# Mutating a nanobody against an integrase DNA-binding domain

The target is a protein from Pseudomonadota bacteria that contains an integrase DNA-binding domain. The site considered here is mostly helical and rich in charged residues, with an adjoining strand and loop.

Target sequence: MLTDAALKHLKPKEKAYKVTDRDGMYVRVGTNGTISFRLDYRLHRRRETVTFGKYGPSGLSLASAREKCIDAKRMVQEGLSPSIEKQRDKRRIKEALEGAQRLPIDADAGLS

The binder is a 126-residue nanobody with three binding loops, CDR1 to CDR3.

Starting sequence: QVQLVESGGGLVQAGDSLRLSCAASGRTSSRRDAGWFRQALGKEREFVAVIYWLTGDTYYTDSVKGRFTISRDNAKNTVYLQMNSLKPEDTAVYYCARRLRFATGPDYLLSEYPYWGQGTQVTVSS

Predicted complex (target, then binder):
Amino acid sequence: MLTDAALKHLKPKEKAYKVTDRDGMYVRVGTNGTISFRLDYRLHRRRETVTFGKYGPSGLSLASAREKCIDAKRMVQEGLSPSIEKQRDKRRIKEALEGAQRLPIDADAGLS
Amino acid sequence: QVQLVESGGGLVQAGDSLRLSCAASGRTSSRRDAGWFRQALGKEREFVAVIYWLTGDTYYTDSVKGRFTISRDNAKNTVYLQMNSLKPEDTAVYYCARRLRFATGPDYLLSEYPYWGQGTQVTVSS
């Protein structure tokens, strides 16, 4: 099981490597020092991997990654793919950033 | 789809309290971290608070710690922001949001949130 202290001390090696946390979640330490949270799972007799995010000051916290892992495992138990849901959310983010879905900053003139 | 509706904004005096509400509709909104952001005139939208959907853990931007409290009522699919000891610097449009179900970055980034409300104005006069 990992801690924040342990994560901060993980060093890159000649090859990428994995360090197990809990509930099937692990981190992958890349050769450039990138630490990413991952879960391998089986769905419809196929093996898939979902990446929850990168660890670091600009990244995903260990606590948040663990929460996402538990949610992903529940999703798999329901027969749904975490990887597909992640792709759908990415599309919604792109649409939200590009579209004029946000109202003018003056809420008194507001719509909705 | 998810629709978010904020309420509770208004004009108040410094030192007053306000409670913002964010009601969500749609099945997928109940299993997502919920956040509050704000945007003052002429500034970029900034993170205020988040509550994690599973654990209920909360995190705040430094300028509101001890004054603001994010909470939720899962039965009503509603998230609240209790704002105490309001200051003129808190004047902004406040937006509620729902985070990526499988986040890829920090919880304070706008790019982590696919769903947003319309915003509600909070004005704090001195």
């Amino acid at each position: 099981m990992l801690t924040d202290a342990a994560l901060k001390h993980l060093k890159p090696k000649e090859k990428a490597y994995k360090v197990t946390d809990r509930d099937g979640m692990y981190v992958r330490v890349g050769t450039n020092g990138t630490i990413s949270f991952r879960l391998d799972y089986r769905l419809h007799r196929r093996r898939e991997t979902v990446t929850f995010g990168k660890y670091g000051p600009s990244g995903l916290s260990l606590a948040s990654a663990r929460e996402k892992c538990i949610d992903a495992k529940r999703m798999v138990q329901e027969g749904l793919s975490p990887s597909i849901e992640k792709q759908r959310d990415k599309r919604r983010i792109k649409e939200a950033l590009e579209g004029a879905q946000r109202l003018p900053i003056d809420a008194d003139a507001g719509l909705s | 789809q998810v629709q978010l509706v904020e309420s509770g904004g208004g004009l108040v005096q410094a030192g007053d309290s306000l409670r913002l509400s964010c009601a969500a509709s749609g099945r997928t909104s109940s299993r997502r971290d919920a956040g509050w952001f704000r945007q003052a005139l002429g500034k970029e939208r900034e993170f205020v608070a988040v509550i994690y959907w599973l654990t209920g853990d909360t995190y705040y931007t430094d300028s509101v710690k001890g004054r603001f409290t994010i909470s939720r009522d899962n039965a009503k699919n509603t998230v609240y922001l209790q704002m105490n000891s309001l200051k003129p610097e808190d004047t902004a449009v406040y937006y509620c949001a729902r985070r990526l179900r499988f986040a890829t970055g920090p919880d304070y980034l706008l790019s982590e949130y696919p769903y947003w409300g319309q915003g509600t104005q909070v004005t704090v006069s001195s």

Numbering is sequential along each chain rather than by an antibody scheme. Every structure, and every gain, loss or tie in binding, is computed rather than measured. Each variant is made from, and compared with, the best design so far, called the working design.

## Variant 1

In predicted binding, L to I at position 54 with T to S at position 104 improves on the starting design, which has no reliable placement on the target. I54, in CDR2, makes a backbone hydrogen bond to target E67 and rests against E67, I70, D71 and R74. S104, in CDR3, only grazes the strand and loop. Neither mutation can be credited alone, and both are kept.

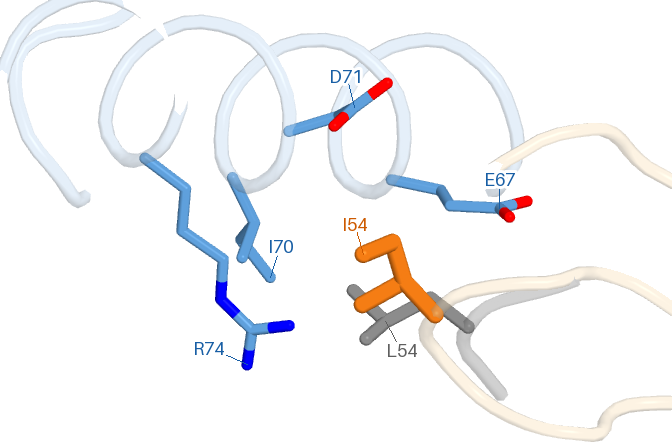
L to I at position 54 beside target E67, I70, D71 and R74, with the old side chain gray, the new orange and the target blue. The close-ups each come from a single predicted structure, whose polar contacts are dashed; the description keeps to bonds found in a majority of the models.

## Variant 2

Consider W to F at position 53. Predicted affinity is neither raised nor lowered. This CDR2 residue loses its backbone hydrogen bond to target E67, and the binder shifts, trading CDR1 salt bridges for CDR3 contacts with target D71, D89 and R92. The changes plausibly cancel, and W53 stays.

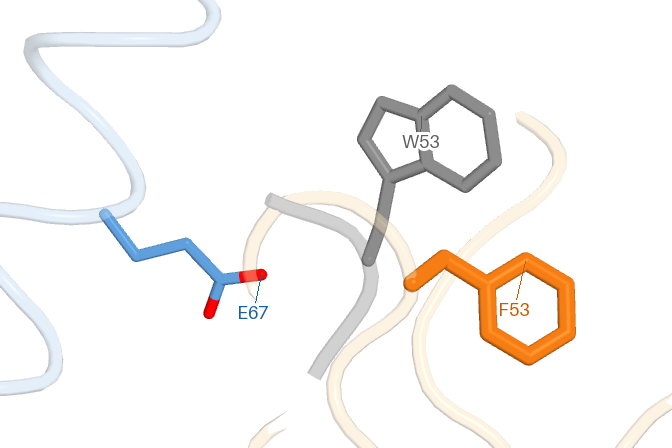
W to F at position 53, beside target E67.

## Variant 3

After I to L at position 54 and R to P at position 101, the binder is expected to bind more loosely. R101 had formed a salt bridge with target D71 and a backbone hydrogen bond to D89; now no dependable complex emerges. Proline lacks both the charge and a backbone NH, although either mutation could be responsible. Both are dropped.

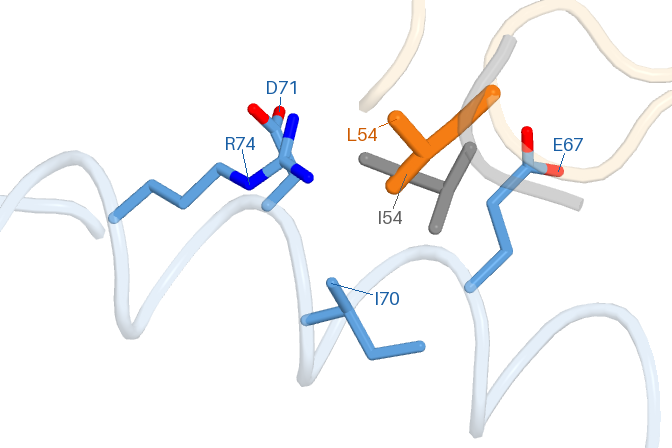
I to L at position 54, beside target E67, I70, D71 and R74.

## Variant 4

For R to D at position 32, the prediction is weakened binding. R32, in CDR1, pairs with target D89 while lying near target R92. Aspartate may repel D89, but the variant's placement is too uncertain to tell. R32 stays.

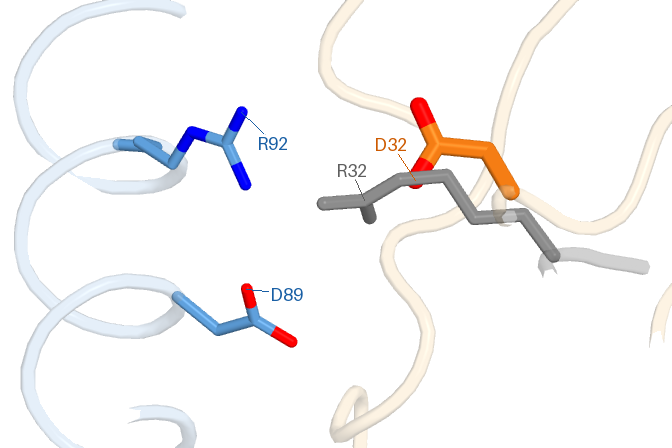
R to D at position 32, with target D89 and R92.

## Variant 5

In modelled binding, F to H at position 102 is a large step backward. F102, in CDR3, nestles among target F52, A72, M75, P82, E85 and K86. With histidine the binder finds no convincing position, probably because a smaller, polar ring suits this largely nonpolar pocket poorly. F102 stays.

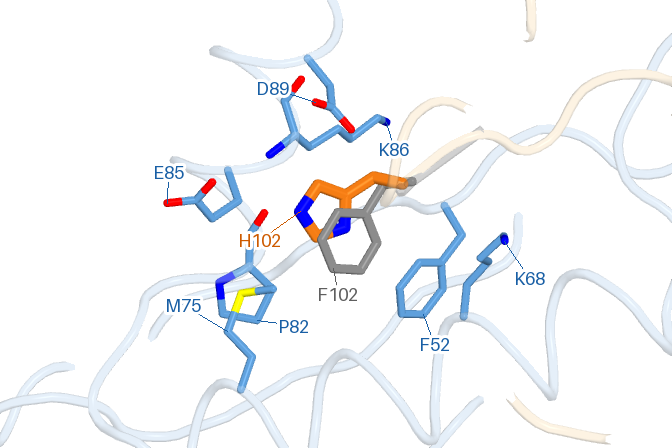
F to H at position 102, overlaid on the earlier pose, with target F52, M75, P82 and K86.

## Variant 6

Consider S to D at position 104. Computed affinity is about the same. Where serine made only glancing contact, aspartate forms a salt bridge with target K86. However, binder D33 loses its bridge to target K68, among other changes that may offset the gain. S104 stays.

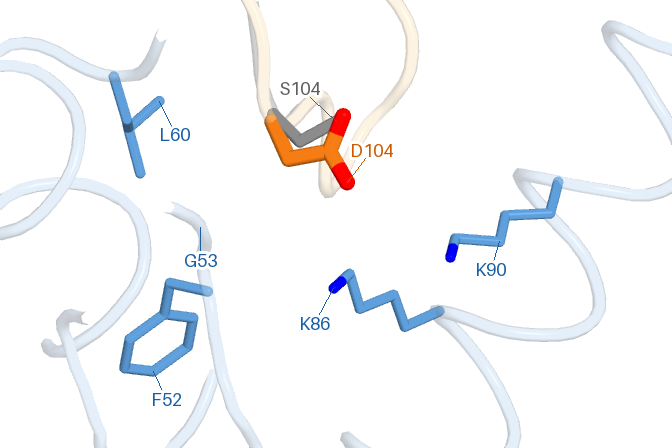
S to D at position 104, with target F52, G53, L60 and K86.

## Variant 7

After R to H at position 31 and L to H at position 100, the binder is predicted to bind as before. Position 31 loses its salt bridge with target E78, while H100 lies against target D89 and I93 as leucine did. The binder shifts and its T55 gains hydrogen bonds to target E67, perhaps compensating. Neither mutation is kept.

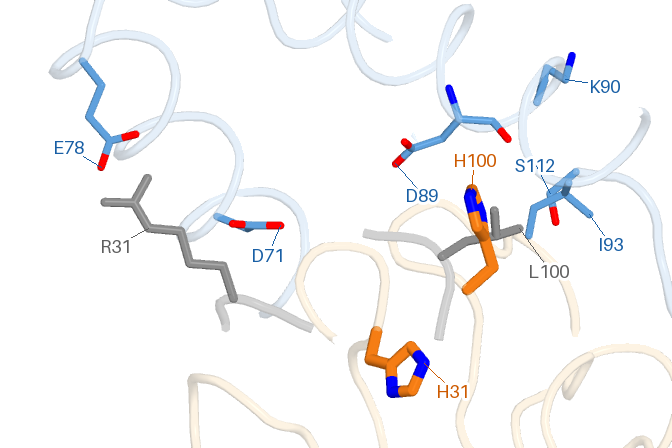
R to H at position 31 and L to H at position 100, with target E78, D89 and I93.

## Variant 8

For A to G at position 103, the prediction is greatly improved binding. Alanine only brushed target F52, L60 and K68, whereas glycine makes a backbone hydrogen bond to K68. Removing the methyl group probably lets CDR3 bend or approach more closely. The binder shifts, gaining hydrogen bonds from T55 to target E67 and giving up the salt bridges of its R32 and D33. G103 joins the working design.

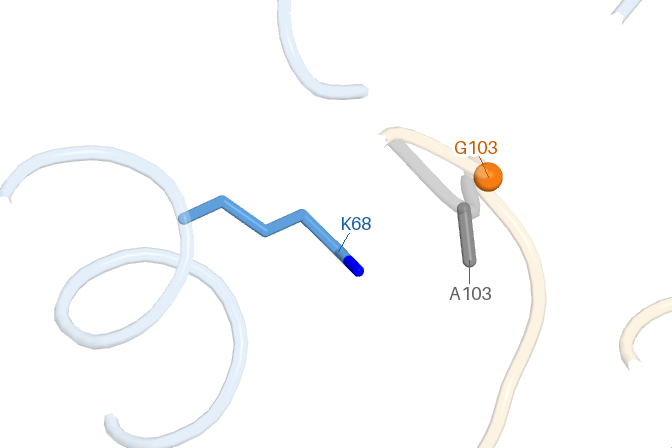
A to G at position 103, beside target K68.

## Variant 9

In predicted binding, S to L at position 104 with Y to H at position 108 is a major setback. In the working design, S104 hydrogen-bonds to target K86 and the backbone of target F52, and Y108 to the backbone of target P57. The variant has no reliable placement. Losing either hydroxyl could explain this, and both mutations are discarded.

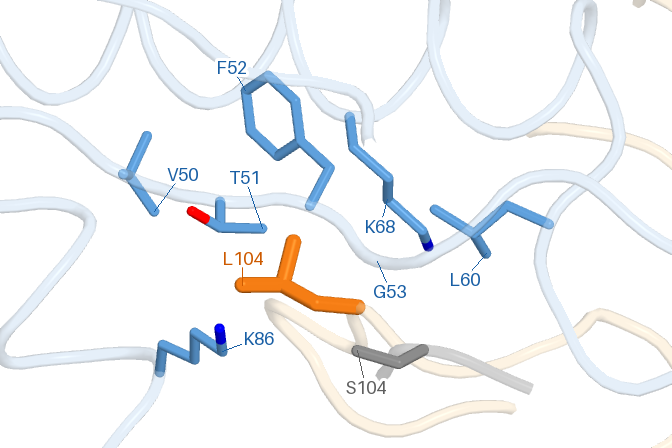
S to L at position 104, with target F52, G53 and K86.

## Variant 10

Consider I to L at position 54 alone. Predicted affinity is lowered. Leucine keeps the backbone bond to target E67 and touches I70, but loses D71, while binder T55 loses a hydrogen bond to E67. Isoleucine, which branches nearer the backbone, seems to fit this helix better and stays.

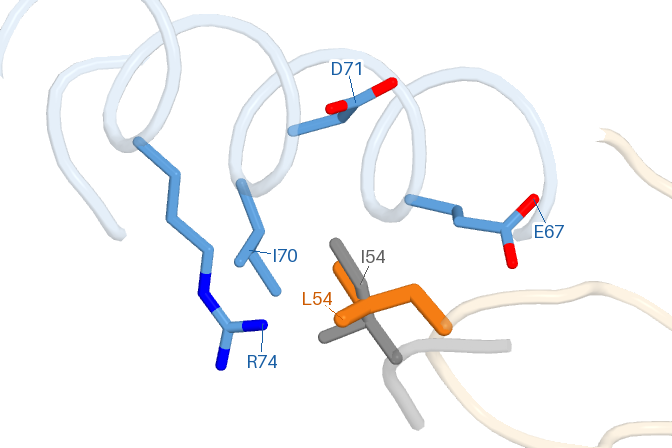
I to L at position 54, beside target E67, I70 and D71.

## Variant 11

After Y to R at position 52, the binder is expected to hold more loosely. Tyrosine, in CDR2, covers target A63, S64 and E67. Arginine adds a salt bridge with E67 but leaves A63, and binder W53 loses its backbone bond to E67. The ring's fit apparently outweighs a charge pair, so Y52 stays.

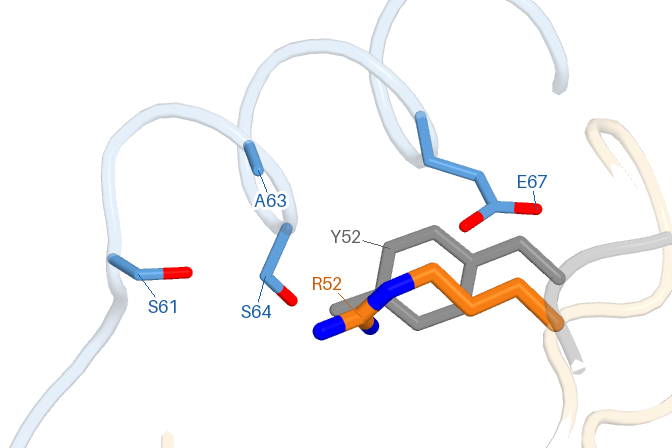
Y to R at position 52, with target A63, S64 and E67.

## Variant 12

For D to S at position 33, computed binding is much weakened. D33, in CDR1, sits near the like-charged target E67, and serine makes no steady contact, so the local contacts do not explain the loss. The binder does shift, breaking the hydrogen bond from S104 to target K86. The variant is set aside.

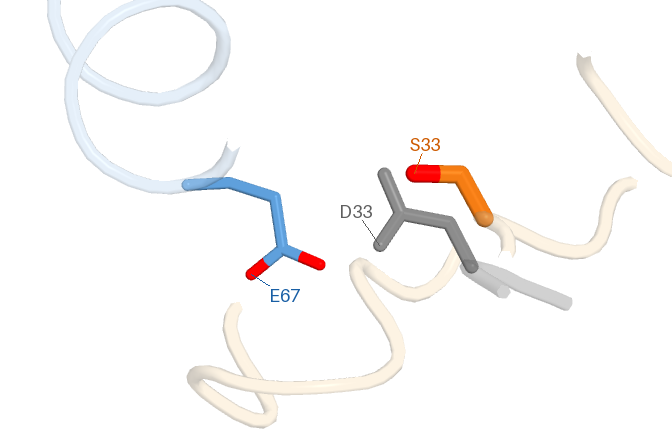
D to S at position 33, with target E67.

## Variant 13

In modelled binding, R to H at position 31 with D to A at position 33 is a large step backward. The pair removes the arginine that bridges to target E78 and the acid near target E67. No dependable complex remains to show which matters more, and neither mutation is kept.

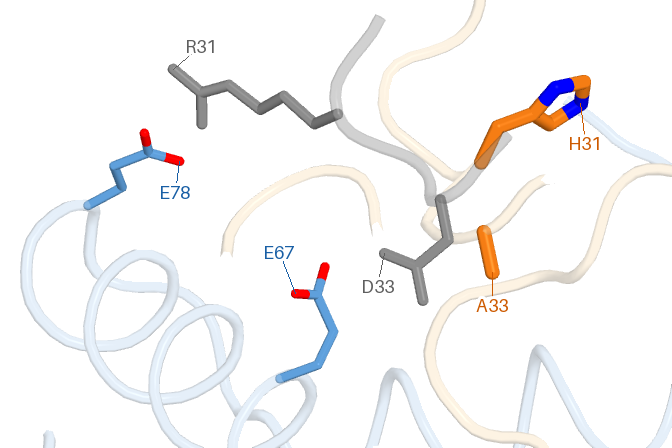
R to H at position 31 and D to A at position 33, with target E67 and E78.

## Variant 14

Consider I to L at position 54 with G to D at position 105. Predicted affinity falls sharply, and the binder's position becomes uncertain. Replacing I54, which lies against target E67, I70 and D71, is already unfavorable alone. G105 skims target S58, G59 and L60, where aspartate may lack room. Both mutations are dropped.

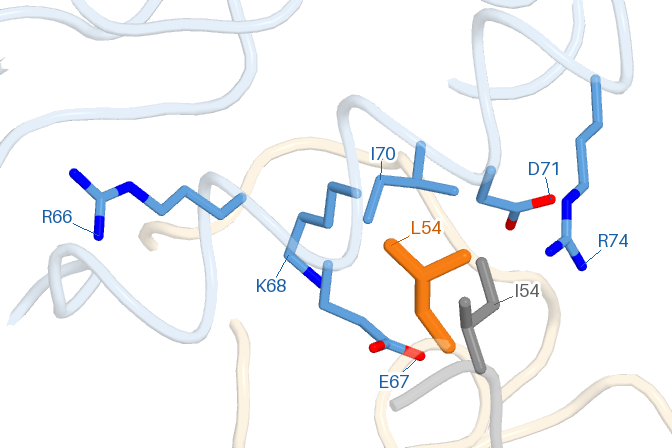
I to L at position 54, overlaid on the earlier pose, with target E67, I70 and D71.

## Variant 15

After R to Y at position 31 and L to A at position 110, the binder is predicted to bind more loosely. Position 31 loses its bridge to target E78, and position 110 its faint contact with target L103. The binder shifts, drawing F102 away from target K68 and D71, which may contribute to the loss. Neither mutation is kept.

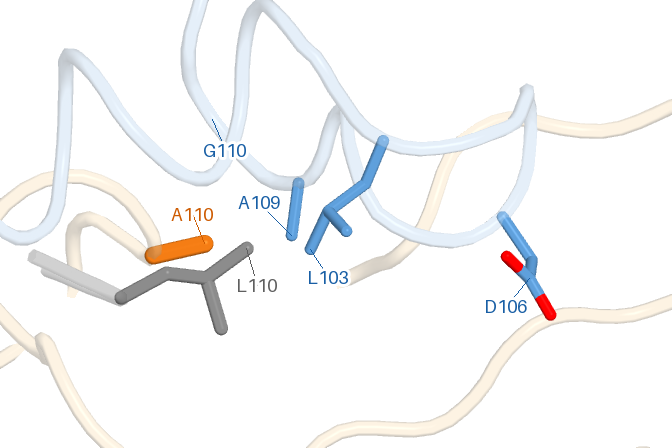
L to A at position 110, with target L103, D106 and A109.

## Variant 16

For D to S at position 33 with P to L at position 114, the prediction is improved binding. S33 lightly touches target E67 without aspartate's like charge. L114, in CDR3, lies against target R92, where proline had no steady contact, and binder R101 gains a backbone bond to target K68. Since S33 alone fared badly, leucine appears to make the difference, although it is untested without S33. Both are kept.

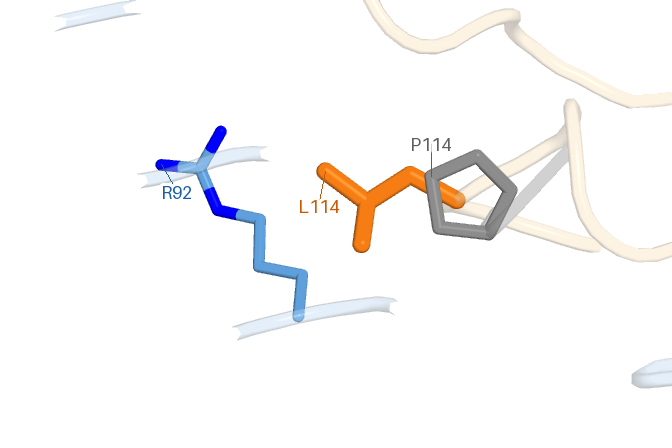
P to L at position 114, beside target R92.

## Variant 17

In computed binding, Y to M at position 59 with R to D at position 101 is a severe setback, leaving no reliable placement. Y59 only grazes target A63, whereas R101 bridges to target D71, rests on M75 and makes backbone bonds to K68 and D89. An acid facing D71 is the likelier cause, though it is not tested alone. Both mutations are discarded.

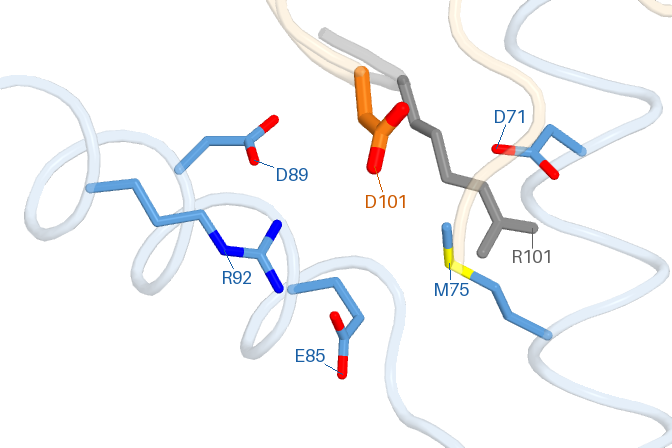
R to D at position 101, with target D71, M75 and D89.

## Variant 18

Consider Y to R at position 52 in the updated working design. Predicted affinity is greatly lowered. Arginine gives up tyrosine's contacts with target A63 and S64 and scarcely reaches E67. The binder shifts, and its W53 and I54 lose their backbone bonds to E67. Tyrosine again seems to hold CDR2 in place, and it stays.

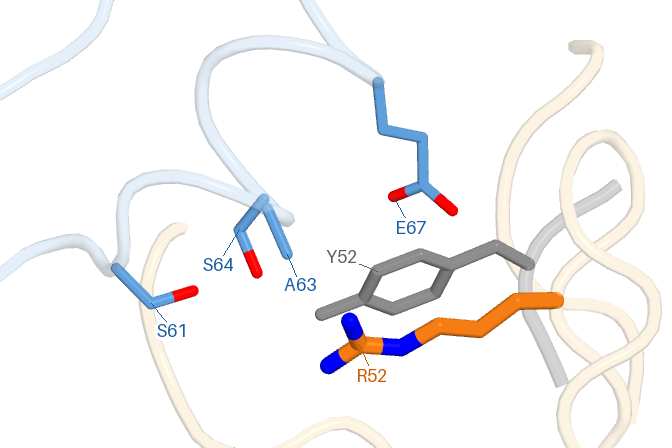
Y to R at position 52, with target S61, A63, S64 and E67.

## Variant 19

After L to P at position 100 and S to L at position 111, the binder is expected to bind far more loosely. P100 keeps contact with target D89 and I93 but loses R92, while position 111 trades a light touch on target I93 for packing against L97. Binder R101 loses its backbone bond to target K68, suggesting, without proving, that proline distorts CDR3. Neither mutation is kept.

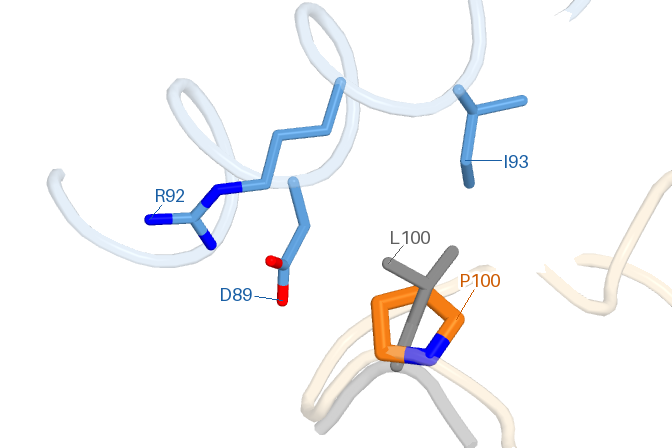
L to P at position 100, with target D89, R92 and I93.

## The resulting design

The best design is variant 16, predicted to bind far better than the start. Its new residues are S33, I54, G103, S104 and L114.

Final sequence: QVQLVESGGGLVQAGDSLRLSCAASGRTSSRRSAGWFRQALGKEREFVAVIYWITGDTYYTDSVKGRFTISRDNAKNTVYLQMNSLKPEDTAVYYCARRLRFGSGPDYLLSEYLYWGQGTQVTVSS

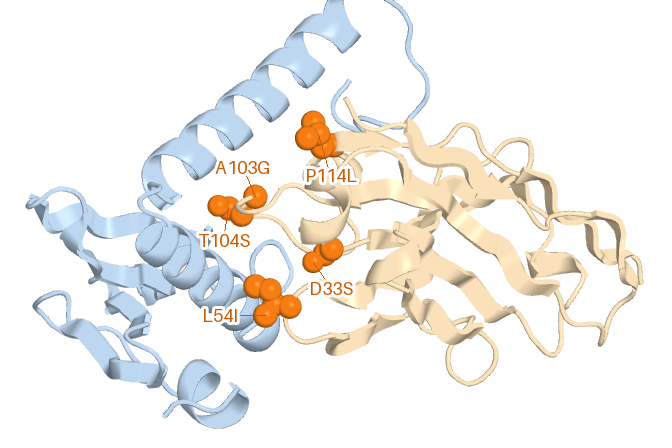
The final complex, with the target pale blue, the binder pale orange and side chains that differ from the start as orange spheres.

## What this target wants

The predictions favor an interface carried by CDR3 and CDR2. In CDR3, they favor a nonpolar aromatic ring at 102 for the pocket around target F52 and M75, and glycine at 103 for a backbone bond to target K68. Support is less direct for arginine at 101 facing target D71, a small polar residue at 104 near target K86, and leucine at 114 against target R92.

In CDR2, they favor tyrosine at 52 and isoleucine at 54, with the backbone of positions 53 to 55 bonded to target E67. In CDR1, arginine at 31 pairs with target E78, although its contribution is never isolated.

The models disfavor histidine at 102, arginine at 52, leucine at 54, aspartate at 32, and serine at 33 without leucine at 114. Proline at 100 or 101 and aspartate at 101 or 105 also look best avoided, though each appears only alongside another mutation. Even on this charged surface, the predictions appear to reward close fit and backbone hydrogen bonds more than an added salt bridge.